# Side-chain choices in a minibinder for a GNAT family N-acetyltransferase

The target, a GNAT family N-acetyltransferase from Pseudomonadota, or possibly one domain of it: MAVRTLLAADLEQASRICMAAFMGSVADSLTPVGIETFSRIASVEGFRTRMSHDNLMLVFEQQDRIVGVAELKEGRHVAMLFVDPAAQQQGIGKALMAAMIDHARVDVLSVSASLSSVPAYERYGFACAGEAAESSGLRYQPMNMQLMARP

The starting binder, 73 residues long: GVAELARKIAESDKELLIIFLEIIEKAQRAVRQGMSRRRARRRARREIRAFAQFAGARPEDLQRMLEILDQLV

In silico complex, binder last:
Amino acid sequence: MAVRTLLAADLEQASRICMAAFMGSVADSLTPVGIETFSRIASVEGFRTRMSHDNLMLVFEQQDRIVGVAELKEGRHVAMLFVDPAAQQQGIGKALMAAMIDHARVDVLSVSASLSSVPAYERYGFACAGEAAESSGLRYQPMNMQLMARP
Amino acid sequence: GVAELARKIAESDKELLIIFLEIIEKAQRAVRQGMSRRRARRRARREIRAFAQFAGARPEDLQRMLEILDQLV
């Protein structure tokens, strides 16, 4: 079981994991508009485009299967953190988060958390930063985490 | 120009650029249907700021988006 960089061969699995996690847990955005918006962001083409820029993309591999996906934009913003619903409660999200923190290039990480994921991000060390909002059918809570000095 | 700014945004995040351009088109359509340009811009600025926050856009990228809005609407 290991965190590793997302490869082009992973794109279809990564997209499926993100969609499954979204459909299973992001209830506030389960409208036609929210689903369509997220589908574009989490599409194979969407991932392919972003992986060619300053976006660190990580997967958690378990027995030759992708079970978690994370994305860190420009070393500063958590753009994605999703775990296969069938693989929950195994510390996969924590491992992906730790890997993103290791690659941070700022003192303060940000995330636009789904409302259902706010408690998980609080456990990772994020705090809410302002009011919940909505963009293109996706409801979110802005959150920030102050990073400690790293060795 | 405007095309160069849109291209620069697309180099960073093409899928989010599509969402941004949909906001612009919505504002242009509202003006064609009778909304004043000032009101259409004000609504679109709110939408663009929420989008930029959601996407973790840098302040300079948000500024580029707002400049494009002002040129196209």

The site on the target spans helical residues, including Thr37, Arg40, Ile41 and Arg50, and strand residues, including Lys73, Arg76, Ser112, Leu138 and Tyr140. Loops contribute His53, Glu74 and Ser136. The binder's second helix faces the helical part, while its third helix and the following loop mainly meet the strands.

All structures and binding effects here are computed, not measured. Each variant is compared with the parent sequence, meaning the best design so far, and mutations are always in the binder.

## Aspartate in place of Glu15

Problem: Glu15, in the second helix, rests against target Gly46. What does a shorter acid do here?

Solution: Predicted binding is about the same. Asp15 trades that contact for a salt bridge with target Arg50, while binder Ala55 loses its backbone hydrogen bond to target Lys73. Gain and loss may cancel, and the mutation is not kept.

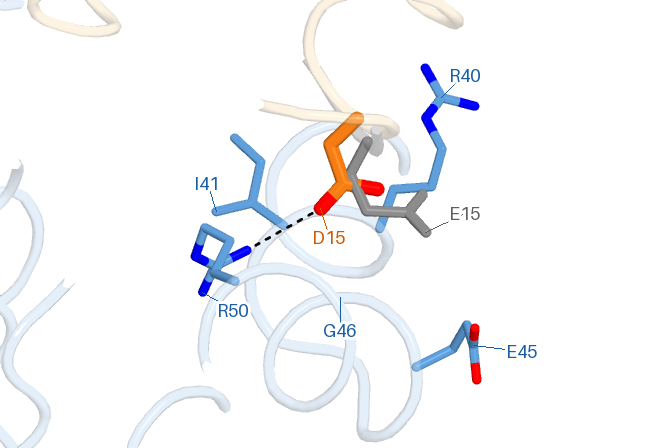
Aspartate (orange) in place of Glu15 (gray), with target residues including Gly46 and Arg50 in blue. Throughout, dashed lines are the polar contacts of just the one model drawn; a bond that most other predictions lack is treated as absent in the text.

## Tyrosine in place of Asp13

Problem: Asp13 lies in the loop before the second helix. How does an aromatic ring fare there?

Solution: The variant ranks level with the parent sequence, so aspartate stays. Asp13 leans on target Arg50, whereas Tyr13 leans on target Lys73, which loses its hydrogen bond to the backbone of binder Ala55. Neither arrangement seems to offer an advantage.

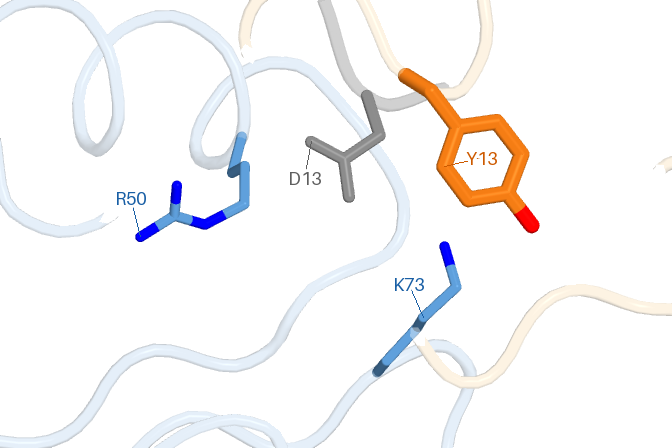
Tyrosine in place of Asp13, with target Arg50 and Lys73.

## Threonine in place of Phe54

Problem: What happens when small, polar threonine replaces this ring in the third helix?

Solution: The variant is predicted to bind far worse and is dropped. Phe54 nestles among target Ile41, Ser112, Ser135, Leu138 and Tyr140, with its backbone hydrogen-bonded to Ser112. The variant cannot be placed reliably, so its contacts are unknown. Threonine probably fills the space poorly, and its branching near the backbone tends to destabilize helices.

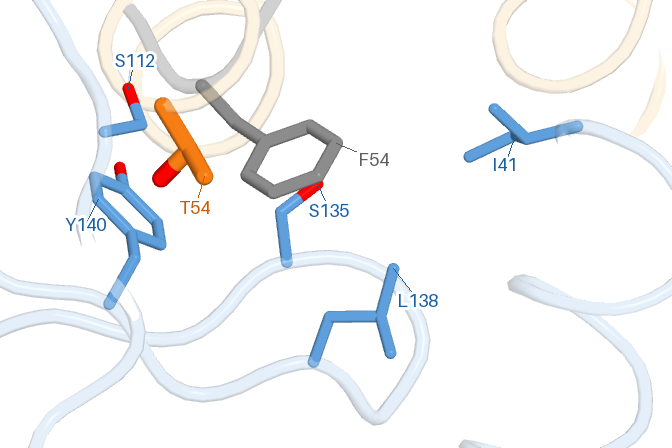
Threonine in place of Phe54, overlaid on the parent sequence's pose, with target Ile41, Leu138 and Tyr140.

## Alanine in place of Gly56

Problem: The backbone of Gly56, just past the third helix, hydrogen-bonds to target Arg76. Does adding a methyl group matter?

Solution: The calculation has no real preference, and glycine remains. Ala56 keeps the bond and touches target His77. Other contacts shift both ways: binder Asp13 gains a salt bridge to target Lys73 but nears the like-charged Glu74, and backbone hydrogen bonds to target His53 and Tyr140 disappear.

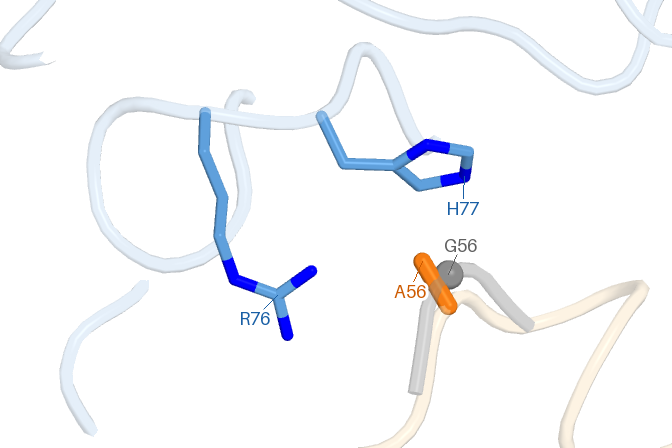
Alanine in place of Gly56, beside target Arg76 and His77.

## Glutamine in place of Glu22

Problem: Glu22, in the second helix, forms a salt bridge with target Arg40. What follows from removing its charge?

Solution: Predicted binding hardly moves, and the parent sequence stands. Gln22 only grazes Arg40, so the bridge appears to contribute little, perhaps because water competes for both charges.

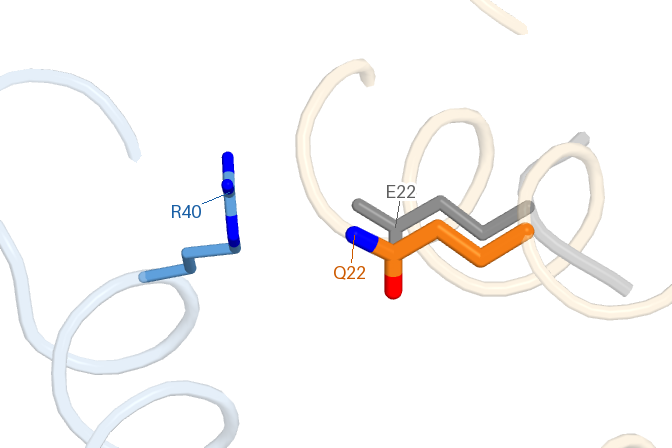
Glutamine in place of Glu22, opposite target Arg40.

## Alanine in place of Phe54

Problem: Alanine is nonpolar and suits helices. How does it compare with phenylalanine here?

Solution: This mutation is predicted to weaken binding and is set aside. Of the ring's broad contacts, Ala54 retains only packing against target Tyr140, which suggests that bulk matters. The penalty is milder than threonine's, possibly because alanine supports the helix better.

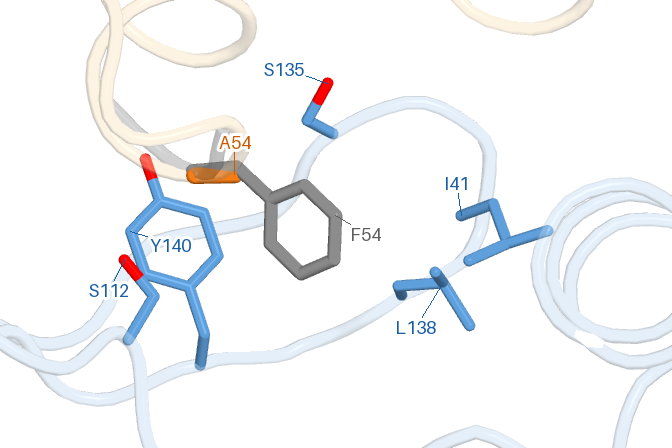
Alanine in place of Phe54, among target Ile41, Ser112, Ser135, Leu138 and Tyr140.

## Tyrosine in place of Ala50

Problem: Ala50, in the third helix, makes a backbone hydrogen bond to target Tyr140. What does a much larger side chain do?

Solution: It is strongly disfavored by the calculation and is not adopted. No trustworthy bound arrangement emerges. With the binder's backbone already close to the target strand, there may be no room for a ring.

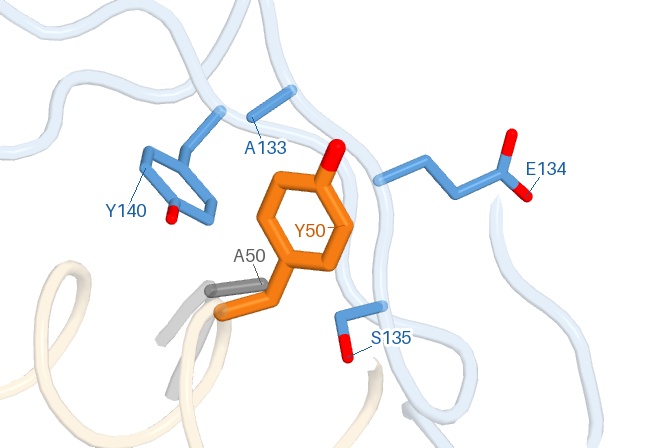
Tyrosine in place of Ala50, near target Ala133, Glu134, Ser135 and Tyr140.

## Isoleucine in place of Gln53

Problem: Gln53, in the third helix, lies against target Tyr140 and Pro142. How does a hydrophobic replacement fare?

Solution: It ranks worse, so glutamine stays. Ile53 keeps the backbone hydrogen bond to target Ser112 and the Pro142 contact, but neither packs against Tyr140 nor hydrogen-bonds to it. A short, branched hydrocarbon seems unable to engage that tyrosine as glutamine does.

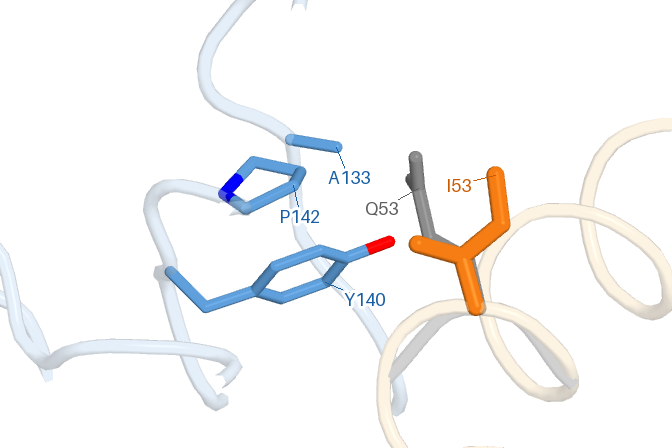
Isoleucine in place of Gln53, with target Ala133, Tyr140 and Pro142.

## Tryptophan in place of Gly56

Problem: Alanine makes little difference at this loop position. What about the largest side chain?

Solution: Tryptophan is predicted to diminish binding greatly and is rejected. Glycine brings the backbone within hydrogen-bonding reach of target Arg76, whereas the variant has no dependable placement. The likely reading is that a methyl group fits here and an indole does not.

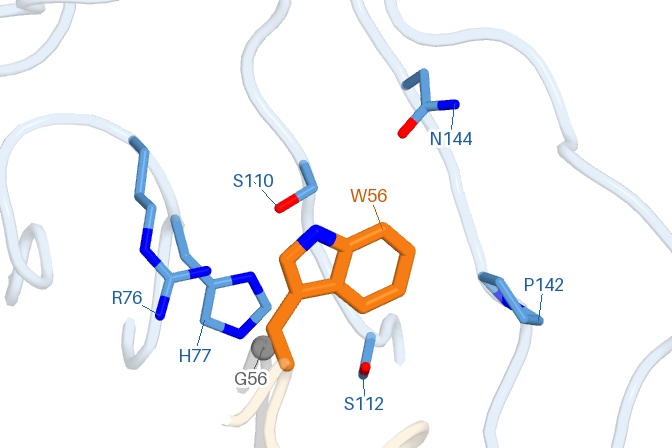
Tryptophan in place of Gly56, with target residues including Arg76, His77 and Ser112.

## Asparagine in place of Ala50

Problem: How does a compact amide behave at this third-helix position?

Solution: It is predicted to strengthen binding, and Asn50 enters the parent sequence. The backbone hydrogen bond to target Tyr140 persists, and the side chain adds a hydrogen bond to the backbone of target Glu134. Asparagine apparently supplies a polar group that alanine lacks, without tyrosine's bulk.

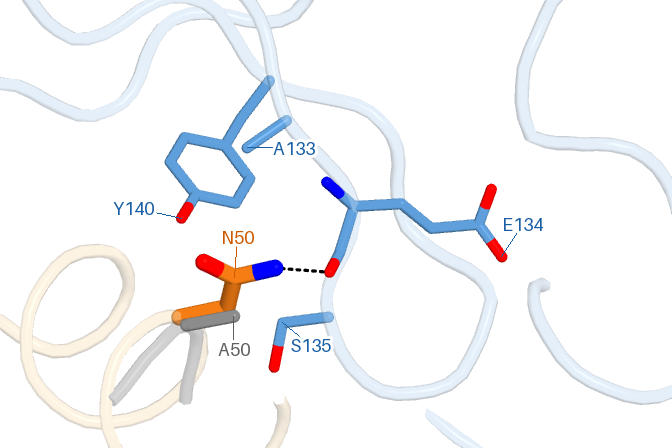
Asparagine in place of Ala50, near target Glu134 and Tyr140.

## Phenylalanine in place of Ile19

Problem: Position 19 faces the target from the second helix. Does it matter whether its hydrophobic side chain is branched or aromatic?

Solution: The phenylalanine variant is predicted to bind better and becomes the parent sequence. In the preceding model, Ile19 merely brushes target Arg40 and Ser136, whereas Phe19 settles against target Thr37 and Arg40. The ring plausibly spans a gap to reach their nonpolar portions.

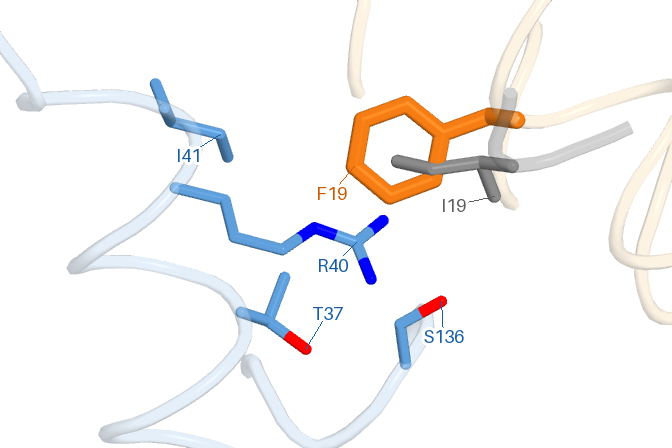
Phenylalanine in place of Ile19, with target Thr37, Arg40, Ile41 and Ser136.

## Leucine in place of Phe51

Problem: Phe51, in the third helix, makes only glancing contact with target Ser135. What does leucine change?

Solution: The mutation is predicted to boost binding greatly and is carried forward. Leu51 is just as marginal to the interface. Elsewhere, binder Lys14 gains a backbone hydrogen bond to target His53 and leaves target Thr49, while binder Phe54 loses contact with target Ile41. These shifts do not explain so large an effect; better packing between the binder's own helices is one possibility.

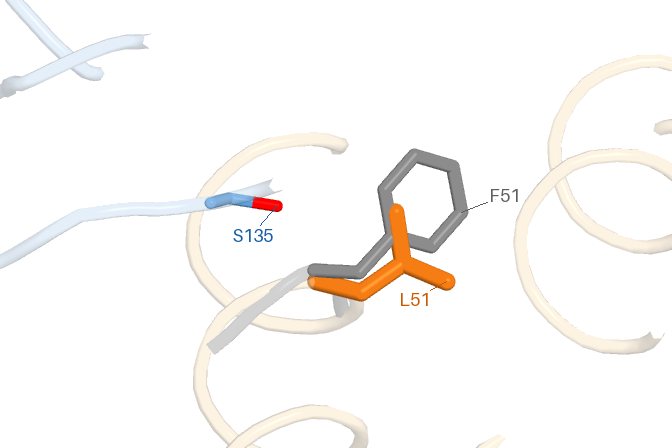
Leucine in place of Phe51, near target Ser135.

## Arginine in place of Ser12

Problem: Ser12 ends the first helix, its backbone hydrogen-bonded to target His53. What comes of a long, positive side chain?

Solution: The ranking is essentially unchanged, and serine is retained. Arg12 preserves the bond and lies against target Glu74, but binder Arg58 stops packing there. One arginine may simply substitute for the other.

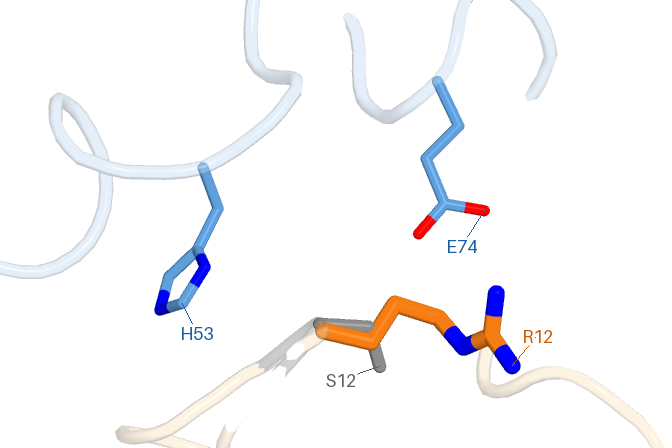
Arginine in place of Ser12, with target His53 and Glu74.

## Serine in place of Ala55

Problem: Ala55 closes the third helix, just skimming target Lys73 and His77. What is the effect of adding a hydroxyl?

Solution: Serine is disfavored by the calculation, so alanine stays. Ser55 makes a backbone hydrogen bond to Lys73, so the contacts do not account for the decline. Serine's lower helix propensity, or the cost of taking its hydroxyl out of water, may be responsible.

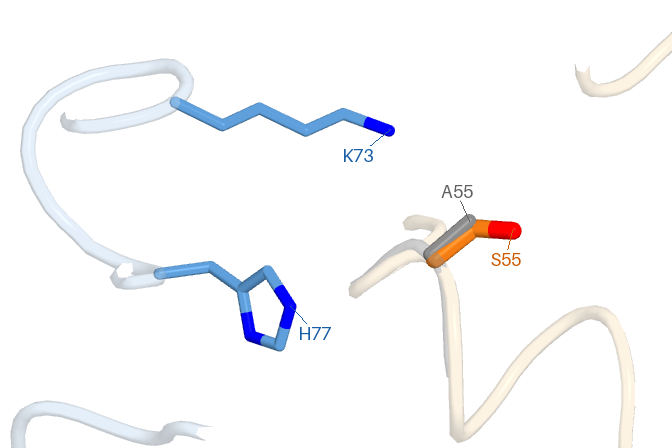
Serine in place of Ala55, beside target Lys73 and His77.

## Methionine in place of Phe19

Problem: Phe19 now covers target Thr37, Arg40 and Ile41. How does a flexible hydrophobic chain compare?

Solution: The variant is predicted to bind worse and is not kept. Met19 touches target Thr37 and Ser136, leaving Arg40 and Ile41 to other binder residues, including Glu15. Binder Ser12 and Lys14 also lose their backbone hydrogen bonds to target His53. A broad, rigid ring may seat the helix better.

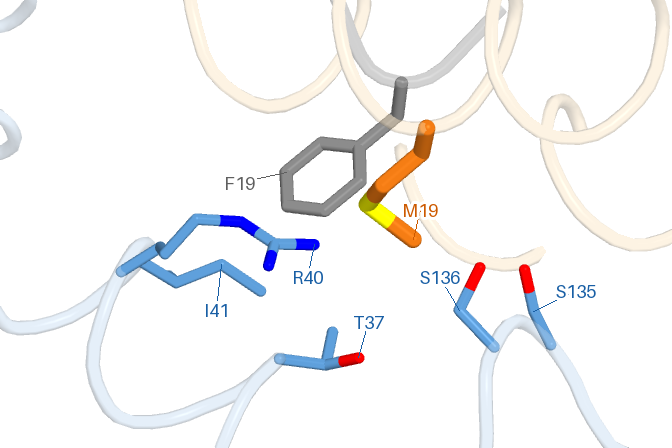
Methionine in place of Phe19, with target Thr37, Arg40, Ile41 and Ser136.

## Leucine in place of Lys14

Problem: What happens if this charged residue at the start of the second helix becomes nonpolar?

Solution: Predicted binding holds steady, leaving the parent sequence as it is. Leu14 adds contact with target Thr49, to no evident benefit. The hydrogen bond to target His53 comes from the backbone and survives, which may explain the tolerance.

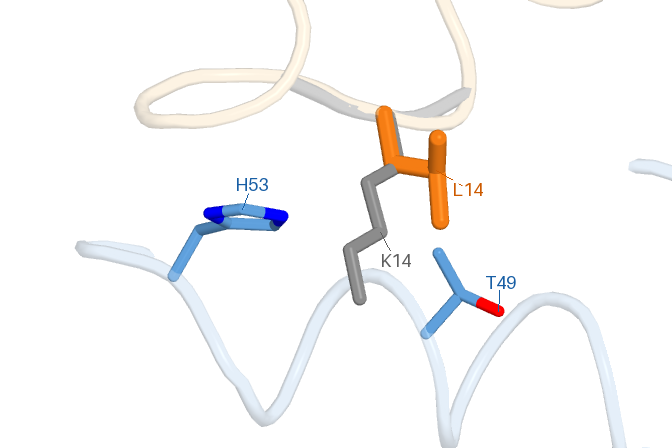
Leucine in place of Lys14, with target Thr49 and His53.

## Arginine in place of Gln53

Problem: Arginine is longer than glutamine and carries a charge. How does it fare in the third helix?

Solution: The two rank about equally, and glutamine remains. Arg53 gives up the hydrogen bond to target Tyr140 for one to the backbone of target Ala129, while keeping its Ser112 backbone bond and its packing against Tyr140 and Pro142. Set beside isoleucine, this suggests that a long chain with a polar tip matters more than the particular hydrogen-bond partner.

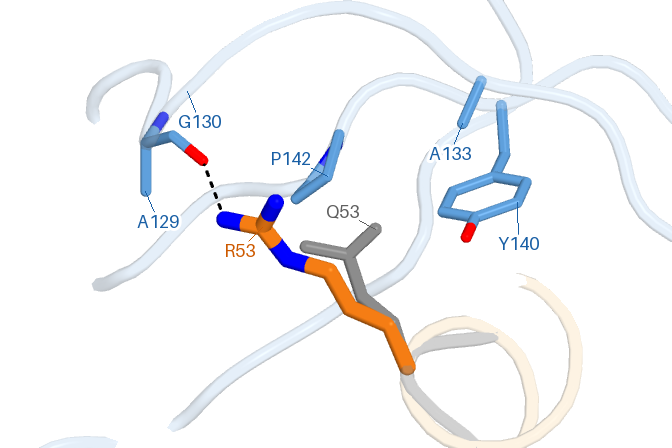
Arginine in place of Gln53, with target Ala129, Tyr140 and Pro142.

## Histidine in place of Phe19

Problem: What does a smaller, polar ring do against the target's helical patch?

Solution: It ranks far worse and is discarded. His19 hydrogen-bonds to target Arg40 and Ser136 but loses phenylalanine's packing against Thr37, Arg40 and Ile41. Binder Lys14 also loses its bond to target His53. The new hydrogen bonds seem a poor exchange for buried nonpolar surface.

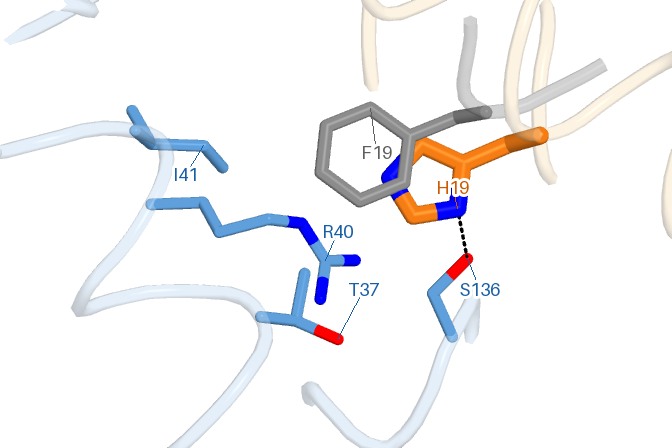
Histidine in place of Phe19, among target Thr37, Arg40, Ile41 and Ser136.

## Glutamine in place of Phe19

Problem: Glutamine is about as long as methionine but ends in an amide. Where does it rank?

Solution: It is predicted to weaken binding sharply, so Phe19 stays. Gln19 leaves the ring's patch to touch and hydrogen-bond to target Ser136. Binder Glu15 gains a salt bridge to target Arg40, but binder Ser12 and Lys14 lose their bonds to target His53. Since methionine suffers less, polarity probably adds to the cost of losing the ring.

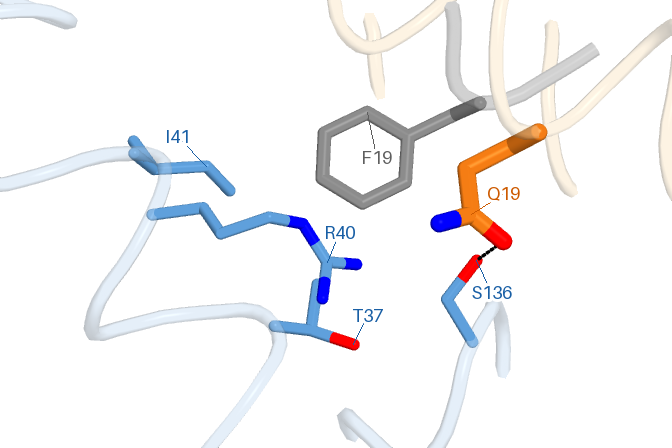
Glutamine in place of Phe19, with target Thr37, Arg40, Ile41 and Ser136.

## What the target asks of a binder

The best design carries phenylalanine in place of Ile19, asparagine in place of Ala50 and leucine in place of Phe51. It ranks far better than the start, and its interface is predicted with confidence.

Its sequence: GVAELARKIAESDKELLIFFLEIIEKAQRAVRQGMSRRRARRRARREIRNLAQFAGARPEDLQRMLEILDQLV

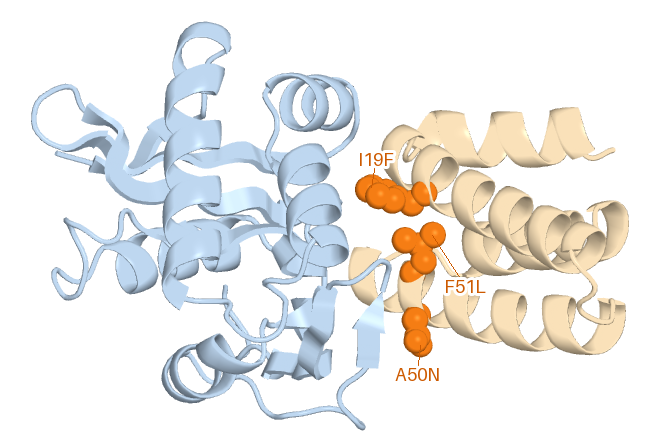
The whole final complex, with the target pale blue, the binder pale orange and the side chains that differ from the start as orange spheres.

The predictions favor nonpolar aromatic anchors on the binder: Phe19 against target Thr37, Arg40 and Ile41, and Phe54 against target Ser112, Ser135, Leu138 and Tyr140. Nearby, they favor a compact amide at position 50 to reach the backbone of target Glu134, and a long, polar-tipped residue at 53 to lie along target Tyr140 and Pro142. They also prefer leucine to phenylalanine at 51 and alanine to serine at 55, for reasons the contacts leave open. Position 56 appears to need a small residue, glycine or alanine.

Binder positions 12, 13, 14, 15 and 22 tolerate the mutation tried at each, and salt bridges gained or lost there make little predicted difference. The calculation argues against shrinking Phe54, putting isoleucine at 53, crowding 50 or 56 with a large ring, and exchanging Phe19 for a flexible or, especially, a polar side chain.